# Designing a minibinder for a STAS/SEC14 domain-containing protein

The target is a STAS/SEC14 domain-containing protein from Alphaproteobacteria.

Target sequence: MPVHWTIEPDRDLVTVVAEGEVTCSELVAMVDALHERDAHGYRKLYDGGRSIMRMTQDEVLLLGVYMRAEHARSPMGPMAAILPEVDSEILARLLGMVALADRPFRLFAKRERALKWLLALPPARHPSERVGQ

Starting binder: MRISSELFSREELKRVLKEIRIQIKILDVILDHLDKTDEEEGVLEIDLNKVSGKGSKKKRILEFRLKKDDKSQIKAQRKSLKKIKKDVEKILKQ

In silico complex, binder last:
């Protein structure tokens, strides 16, 4: 699989690594799988520096819209992303979509700075978790 | 663009459609601002609660750093969202 992740519950952190060709369906599956594993609200480090996006501009917009719809339903944690330098047009579209998502999102060139920024932010609190007494 | 019913459930598509409408409203506000301003660049603040029609106790202000040159890209994004909107609407009518 070109997209795989590790979950560190002690840090409320998901690290996603994408290598090779990545499709829209694979990224949607990732979002769904993290929700099913109760990691929806964790901090997310997406390292796609060695990936090639096999996605049209419309698929990037659709993915962005889906992620915002999921955030509105169940708050998603902050995200730090590393994308290939050659994806500047996709980068501009992602920034527009993420800025409308009302969640912390930032692009980085290197994992170390991404992780430092990300760990300084709190994870998202799931609304159902507030019922705990 | 191909939207697969295998990828999204009908409930997910309904939420996606609601979000597309909000995004189009935001892009319309940005385009109207760019049409009226004389400045080559500036910052526009948009109150998300007003655009979504949702009353929230928490203040939700989006900031956009804009240049006049951004207009064509924003128009292209709006056009793509309208196309996706039509595709989703067709699936939901079935």
């Amino acid at each position: 699989m070109p997209v795989h992740w590790t979950i560190e519950p002690d840090r409320d952190l998901v690290t996603v690594v994408a290598e090779g060709e990545v499709t829209c369906s694979e990224l949607v599956a990732m979002v769904d799988a993290l929700h099913e594993r109760d990691a929806h609200g964790y901090r997310k480090l997406y390292d796609g520096g060695r990936s090639i996006m096999r996605m049209t501009q419309d698929e990037v917009l659709l993915l962005g819209v889906y992620m915002r719809a999921e955030h509105a339903r169940s708050p998603m944690g902050p995200m730090a992303a590393i994308l290939p330098e050659v994806d500047s047009e996709i980068l501009a579209r992602l920034l527009g979509m993420v800025a409308l998502a009302d969640r912390p999102f930032r692009l980085f060139a290197k994992r170390e700075r991404a992780l430092k920024w990300l760990l300084a932010l709190p994870p998202a609190r799931h609304p159902s978790e507030r019922v705990g007494q | 663009m191909r939207i697969s019913s295998e990828l999204f459930s009908r409930e997910e598509l309904k939420r996606v459609l609601k979000e597309i409408r909000i995004q189009i409203k935001i892009l319309d506000v940005i385009l109207d601002h760019l049409d009226k301003t004389d400045e080559e660049e500036g910052v526009l603040e948009i109150d998300l609660n007003k655009v979504s029609g949702k009353g929230s106790k928490k203040k939700r202000i989006l900031e956009f750093r804009l240049k006049k040159d951004d207009k064509s890209q924003i128009k292209a994004q709006r056009k793509s969202l309208k196309k996706i909107k039509k595709d989703v609407e067709k699936i939901l009518k079935q």

Every structure and binding outcome here is computed rather than measured.

## Strand 2 and the flanking helices

Round 1: What happens to the starting binder, the first reference, with phenylalanine in place of Ser5 and proline in place of Arg65?

Result: Predicted binding is far weaker, and no reliable pose emerges. Neither original residue, in the N-terminal loop and strand 2 respectively, holds the target steadily. Proline may disrupt the strand's backbone hydrogen bonding, though the swaps are not tested separately.

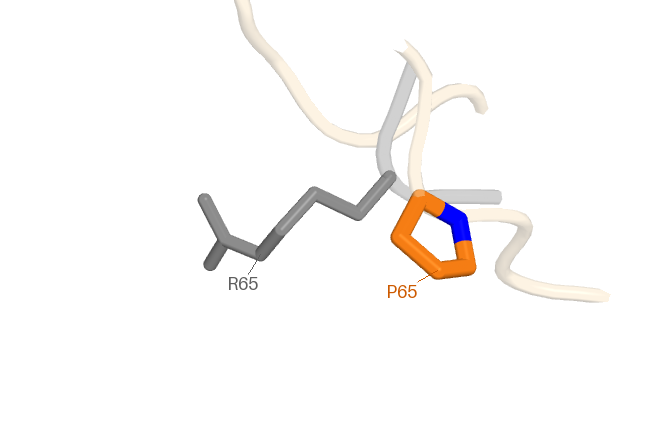
Proline in place of Arg65, overlaid on the earlier pose, with old side chains gray, new ones orange and target residues blue, though none is near enough to draw here. Dashes in these pictures mark polar contacts in a single prediction; some don't hold up in repeat predictions, and the text doesn't count them.

Round 2: What about glutamine in place of Glu19 and glutamate in place of Arg60?

Result: Predicted affinity is lower. On helix 1, Gln19 still lies against the target's Arg68 but cannot keep the salt bridge. Loop residue 60, its charge reversed, loses its bridge to the target's Asp102, and the pose shifts.

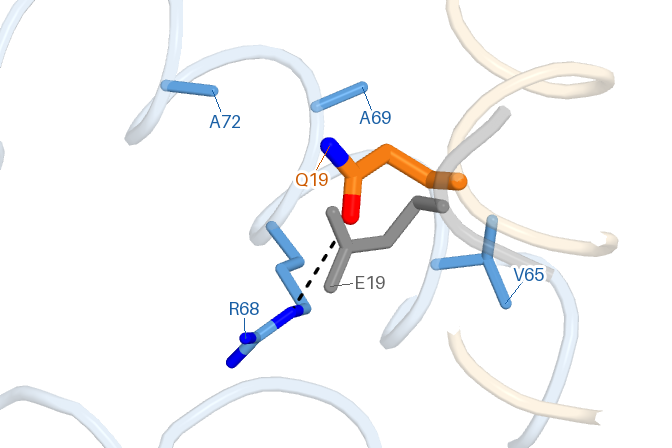
Glutamine in place of Glu19, near the target's Val65, Arg68 and Ala69.

Round 3: How does glutamine in place of Glu19 fare alongside asparagine in place of Gln77 and threonine in place of Ser80?

Result: The trio is predicted to be very harmful. A hydrogen bond replaces residue 19's salt bridge to the target's Arg68. On helix 3, Asn77 and Thr80 settle against the target's Leu61, but residue 80 trades its hydrogen bond with the target's Asp58 for one with Arg93. The original polar pairings may fit better.

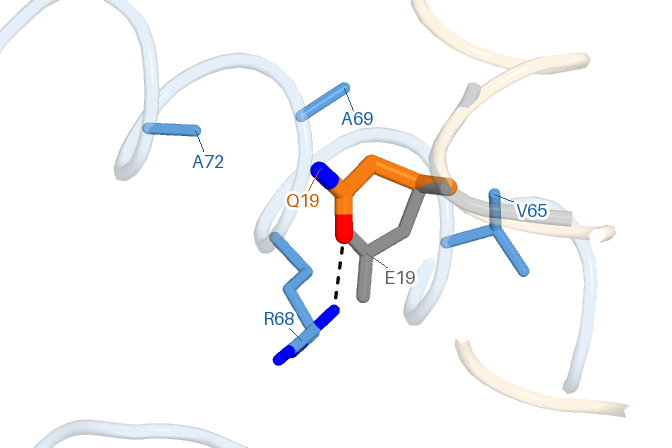
Glutamine in place of Glu19, beside the target's Arg68 and Ala69.

Round 4: What comes of lysine in place of Arg15, glutamine in place of Ser80 and valine in place of Ile84?

Result: Predicted affinity is much lower, with no dependable pose. In the reference, Arg15 on helix 1 pairs with the target's Glu70, Ser80 bonds to its Asp58, and Ile84 only grazes it. Changes in reach could upset either polar contact.

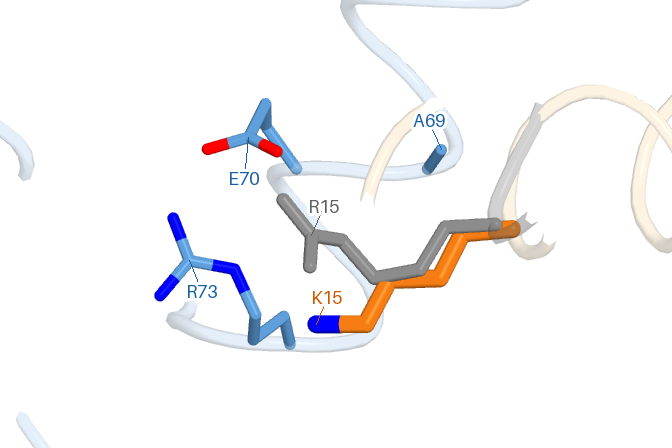
Lysine in place of Arg15, overlaid on the earlier pose near the target's Glu70 and Arg73.

Round 5: What do valine in place of Leu62 and glutamate in place of Asp70 do?

Result: Predicted binding is stronger, and this design becomes the reference. On strand 2, residue 62 moves from the target's Leu100 to Ala101. On helix 3, Asp70 has no lasting partner, whereas Glu70 forms a salt bridge with the target's Arg93, plausibly thanks to its extra carbon.

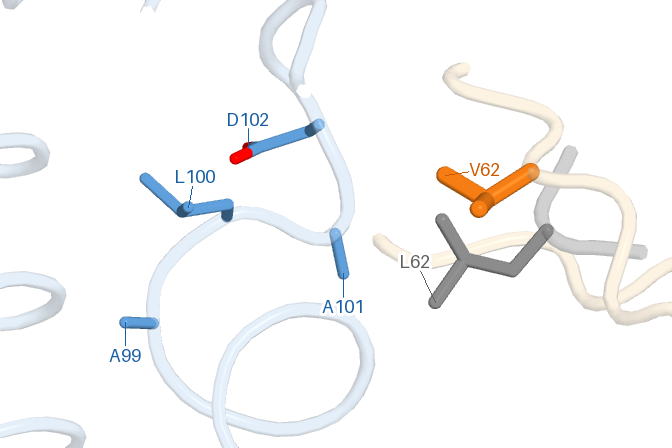
Valine in place of Leu62, beside the target's Leu100, Ala101 and Asp102.

## The N-terminal loop and helix 1

Round 6: What follows from methionine in place of Leu7 and phenylalanine in place of Leu27?

Result: Predicted affinity is higher, so both swaps enter the reference. Loop residue 7 still rests on the target's Ser25 and Val28, while residue 27 on helix 1 still only brushes its Met97. The binder's Gln23 gains a hydrogen bond to the target's Arg68, but Glu12 loses one to Tyr66. These contacts leave the gain largely unexplained.

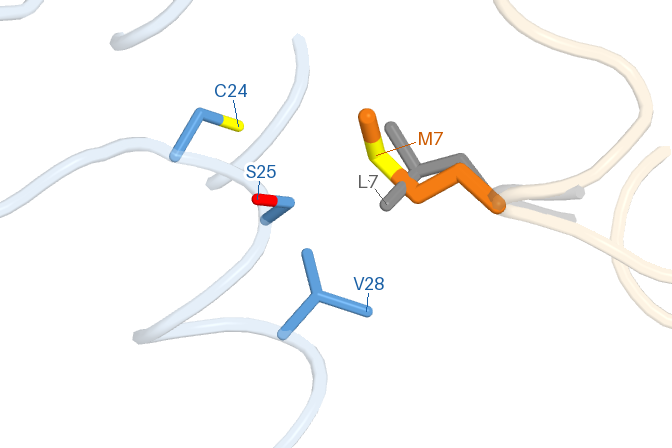
Methionine in place of Leu7, near the target's Ser25 and Val28.

Round 7: How about methionine in place of Phe27 and tyrosine in place of Glu70?

Result: The pair is predicted to be harmful. Residue 27 stays marginal. Uncharged Tyr70 gives up the salt bridge to the target's Arg93, and the binder's Arg65 loses its backbone hydrogen bond to that arginine, suggesting that this patch matters.

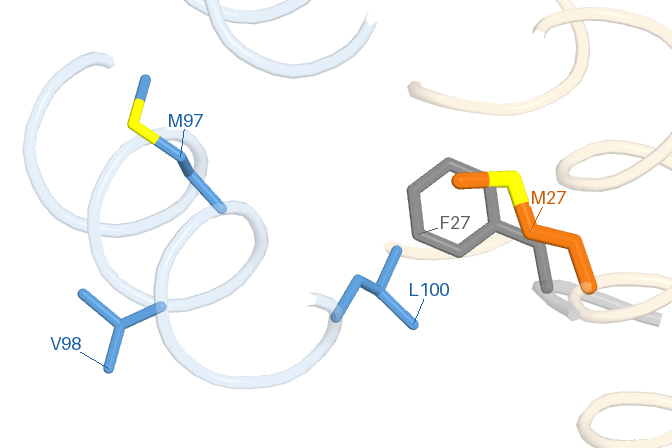
Methionine in place of Phe27, near the target's Met97, Val98 and Leu100.

Round 8: What changes with isoleucine in place of Met1, glutamine in place of Glu19 and methionine in place of Gln23?

Result: Predicted binding is weaker. Ile1 leaves the target's Asp58, Glu59 and Leu62. The target's Arg68 keeps a hydrogen bond to Gln19, but loses the salt bridge and its bond to residue 23. Methionine lies against that arginine and the target's Met97, yet is a poor hydrogen-bond partner.

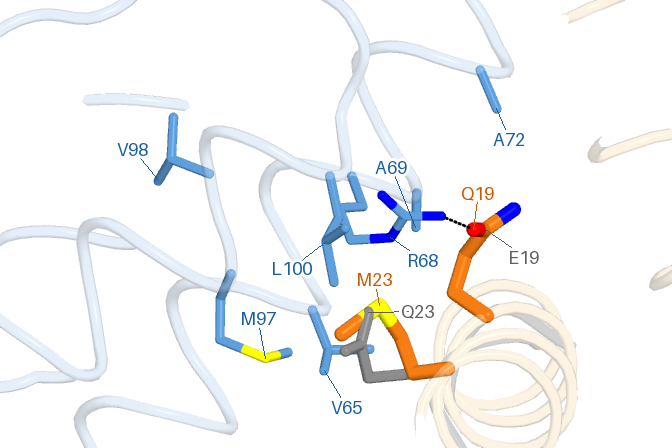
Glutamine in place of Glu19 and methionine in place of Gln23, around the target's Arg68 and Met97.

Round 9: What is the effect of leucine in place of Met7, glutamate in place of Gln23 and leucine in place of Glu70?

Result: Predicted affinity is far lower. Glu23 turns a hydrogen bond with the target's Arg68 into a salt bridge, but Leu7 leaves the target's Ser25 and Leu70 leaves its Arg93. The binder's Arg60 also parts from the target's Asp102. The new bridge apparently cannot offset these losses.

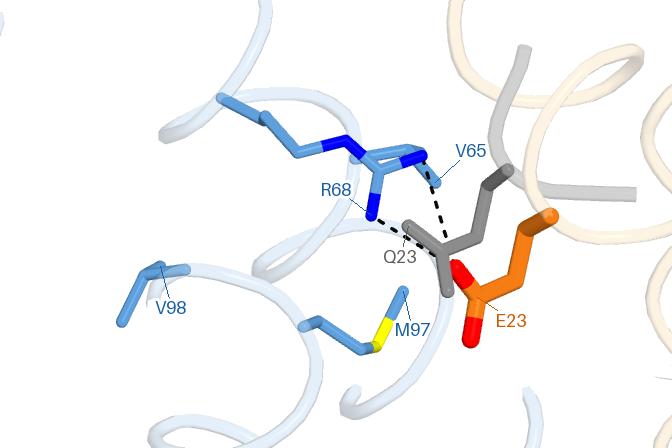
Glutamate in place of Gln23, beside the target's Arg68 and Met97.

Round 10: What happens with methionine in place of Arg15 and isoleucine in place of Glu19?

Result: Predicted binding is about the same, and the reference stays. The salt bridges to the target's Glu70 and Arg68 vanish as the binder adopts a different pose. Met15 meets the target's Val65 and Arg68, and Ile19 its Leu61, Gly64, Gly96 and Leu100. Nonpolar packing may compensate.

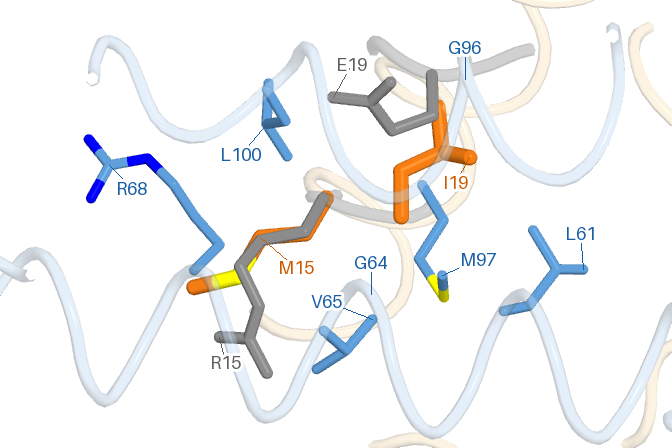
Methionine in place of Arg15 and isoleucine in place of Glu19, with the old binder overlaid on the new pose, near the target's Leu61, Val65, Arg68 and Leu100.

Round 11: What about leucine in place of Glu12, histidine in place of Phe27 and histidine in place of Arg60?

Result: Predicted affinity is lower. On helix 1, Leu12 removes a negative charge near the target's Asp32 and Glu70 and leans on its Tyr66, while His27 reaches its Met97. However, His60 touches the target's Asp102 without a salt bridge, and the binder's Gln23 leaves the target's Arg68. Those losses may dominate.

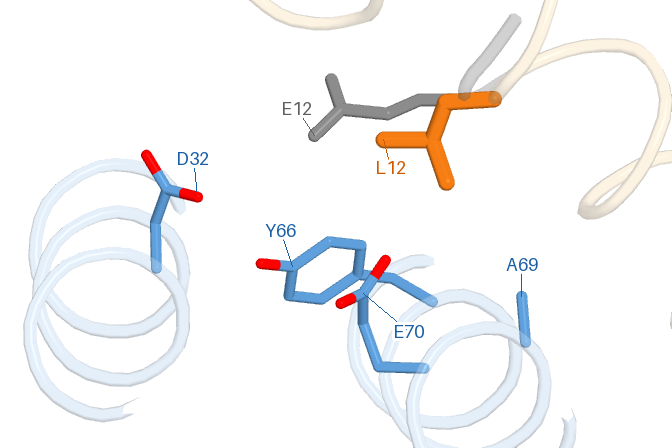
Leucine in place of Glu12, near the target's Asp32, Tyr66 and Glu70.

Round 12: How does the binder take lysine in place of Ile20 and tyrosine in place of Phe64?

Result: Predicted binding is much weaker, and the pose is uncertain. In the reference, Ile20 on helix 1 covers the target's Val65, and Phe64 on strand 2 covers its Met97 and Ala101. A charge or a hydroxyl could be costly against these nonpolar surfaces.

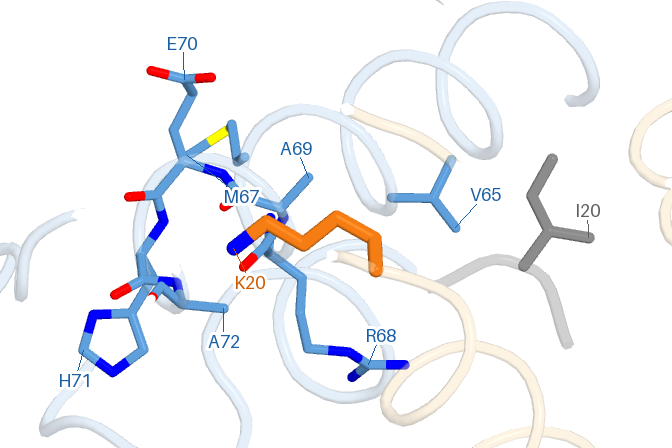
Lysine in place of Ile20, overlaid on the earlier pose near the target's Val65, Arg68 and Ala69.

## Helices 1 and 3 and their neighbours

Round 13: What do histidine in place of Arg15 and tyrosine in place of Ile84 bring?

Result: Together they are predicted to be very harmful. His15 stays against the target's Arg73 but drops the bridge to its Glu70. Tyr84, previously an isoleucine resting on the target's Asp58, bonds to that residue's backbone and touches the target's Leu62. Both hydrogen-bond and salt-bridge links to the target's Arg93 disappear, perhaps because the bulky ring displaces helix 3.

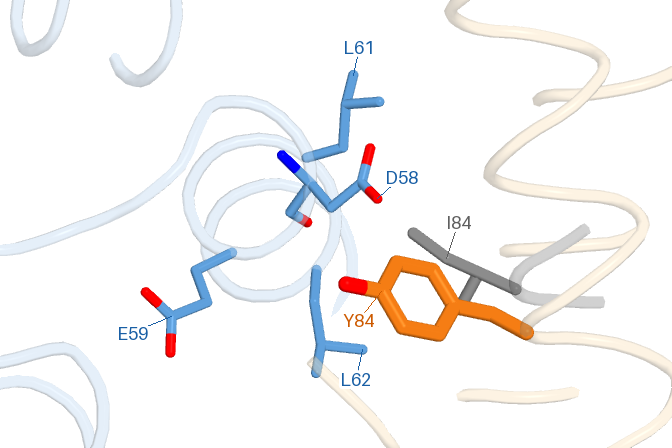
Tyrosine in place of Ile84, beside the target's Asp58 and Leu62.

Round 14: What about aspartate in place of Glu19, methionine in place of Phe64 and valine in place of Ile84?

Result: Predicted affinity is far lower, and no trustworthy pose is found. All three side chains shrink, which might loosen their hold on the target's Arg68, Met97 and Asp58, respectively.

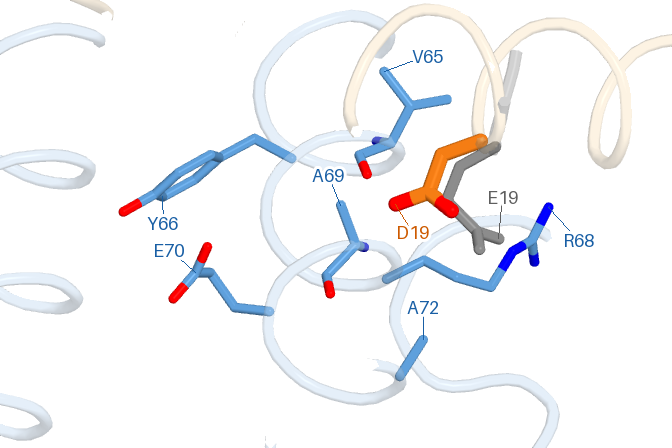
Aspartate in place of Glu19, overlaid on the earlier pose near the target's Arg68 and Ala69.

Round 15: What comes of tyrosine in place of Met1, aspartate in place of Arg15 and tryptophan in place of Glu19?

Result: Predicted binding is far weaker. The pose shifts, with Asp15 pairing with the target's Arg68 instead of Glu70. Trp19 loses its salt bridge and spreads across the target's Arg68, Met97, Leu100 and Ala101. Tyr1 moves to the target's Val28, which the binder's Met7 and Phe8 abandon. The new contacts seem a poor exchange.

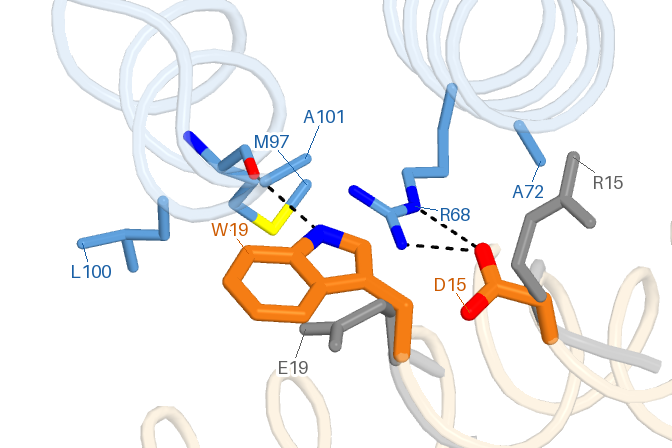
Aspartate in place of Arg15 and tryptophan in place of Glu19, with the old binder overlaid on the new pose, near the target's Arg68, Met97 and Leu100.

Round 16: What happens with phenylalanine in place of Ser5, glutamine in place of Glu12 and leucine in place of Val62?

Result: The set is predicted to be helpful and becomes the reference. Phe5 reaches the target's Leu62, where serine had no steady contact. Neutral Gln12 replaces likely repulsion from the target's Asp32 and Glu70 with hydrogen bonds to Asp32 and Tyr66. The binder's residue 62 stays on the target's Ala101 and Asp102. No single swap can be credited, but Phe5 appears tolerable, which points toward the proline in round 1.

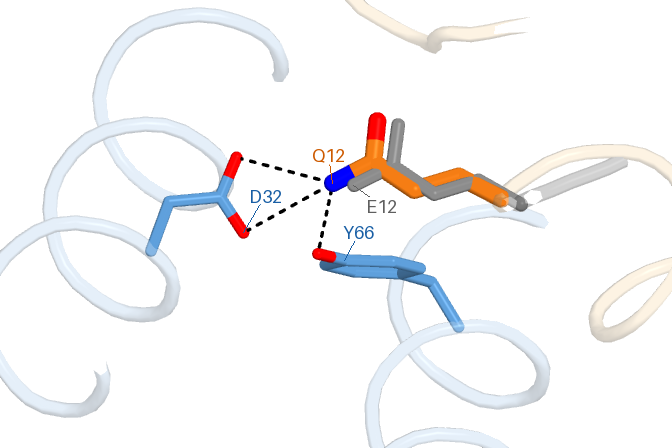
Glutamine in place of Glu12, beside the target's Asp32 and Tyr66.

Round 17: How do tryptophan in place of Gln12 and aspartate in place of Arg15 fare?

Result: Predicted affinity is much lower. Trp12 forfeits the bonds to the target's Asp32 and Tyr66 and lies on its Glu70 and Arg73. Asp15 switches its salt bridge from the target's Glu70 to Arg73, apparently without making up the loss.

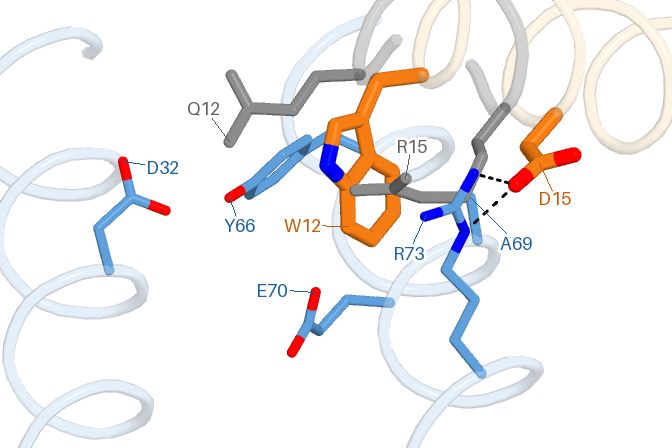
Tryptophan in place of Gln12 and aspartate in place of Arg15, near the target's Tyr66, Glu70 and Arg73.

Round 18: What follows from tyrosine in place of Phe8 and arginine in place of Gln77?

Result: Predicted binding is much weaker. The pose shifts, loop residue 8 leaves the target's Val28, Leu62 and Tyr66, and residue 77 leaves its Leu94. The added hydroxyl and positive charge may be unwelcome on these mostly nonpolar patches.

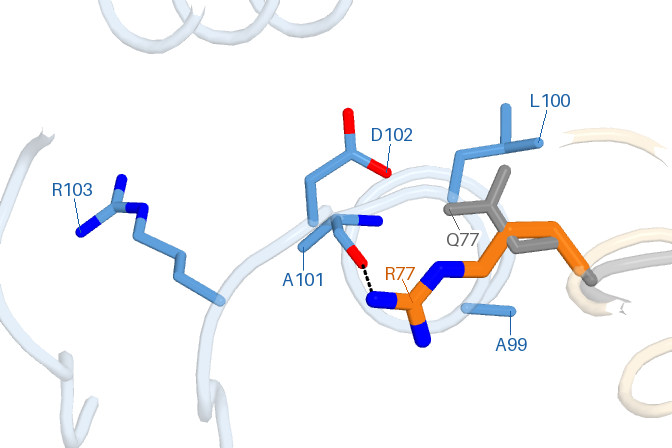
Arginine in place of Gln77, with the old binder overlaid on the new pose, near the target's Leu100, Ala101 and Asp102.

Round 19: What about isoleucine in place of Val16 and tyrosine in place of Gln77?

Result: The pair is predicted to be harmless but no better, so the reference stays. Residue 16 on helix 1 remains on the target's Tyr66, while Tyr77 keeps its Leu94 and adds Gln57. The binder's Lys83 gains a bridge to the target's Asp58, but Gln23 and Phe27 lose packing, so the changes may cancel.

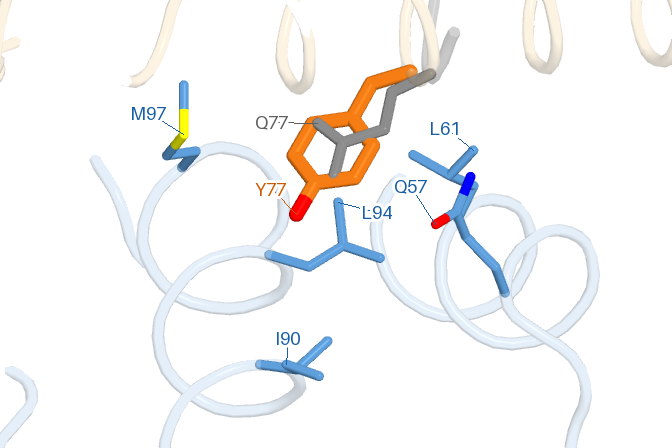
Tyrosine in place of Gln77, near the target's Gln57 and Leu94.

## What the target wants from a binder

The best design comes from round 16, with a confidently modelled interface and far higher predicted affinity than the start. It carries Phe5, Met7, Gln12, Phe27 and Glu70, with Leu62 restored.

Final binder: MRISFEMFSREQLKRVLKEIRIQIKIFDVILDHLDKTDEEEGVLEIDLNKVSGKGSKKKRILEFRLKKDEKSQIKAQRKSLKKIKKDVEKILKQ

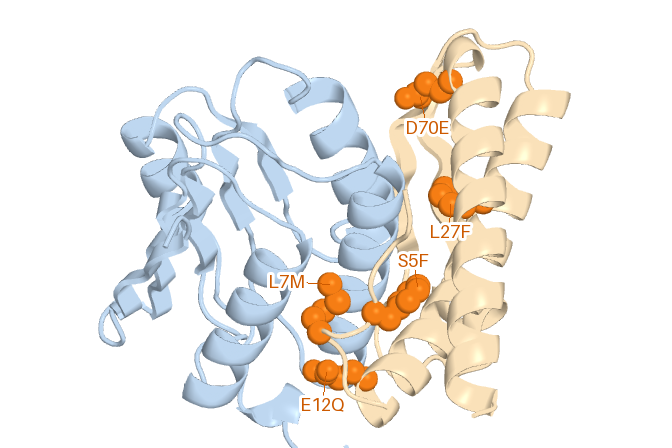
The final complex, with the target pale blue, the binder pale orange and side chains that differ from the start as orange spheres.

Because swaps come in groups, these preferences are inferences. The predictions favor nonpolar side chains at binder positions 5, 7, 8, 16 and 20, covering the target's Val28, Leu62, Val65 and Tyr66. They also favor the binder's Phe64 over the target's Met97 and Ala101, with leucine or valine at 62 beside it.

Among polar contacts, they favor neutral Gln12 facing the target's Asp32 and Tyr66, Arg15 facing its Glu70, and Glu19 and Gln23 beside its Arg68. On helix 3, they favor Glu70 reaching the target's Arg93, with Ser80 and Ile84 against its Asp58. Arg60, near the target's Asp102, also seems worth keeping.

The predictions argue against proline in strand 2, added charges or hydroxyls on the nonpolar patches, and tryptophan at binder position 12 or 19. Giving up established polar pairings usually accompanies weaker predicted binding, and making residues 15 and 19 both nonpolar only breaks even, in a different pose.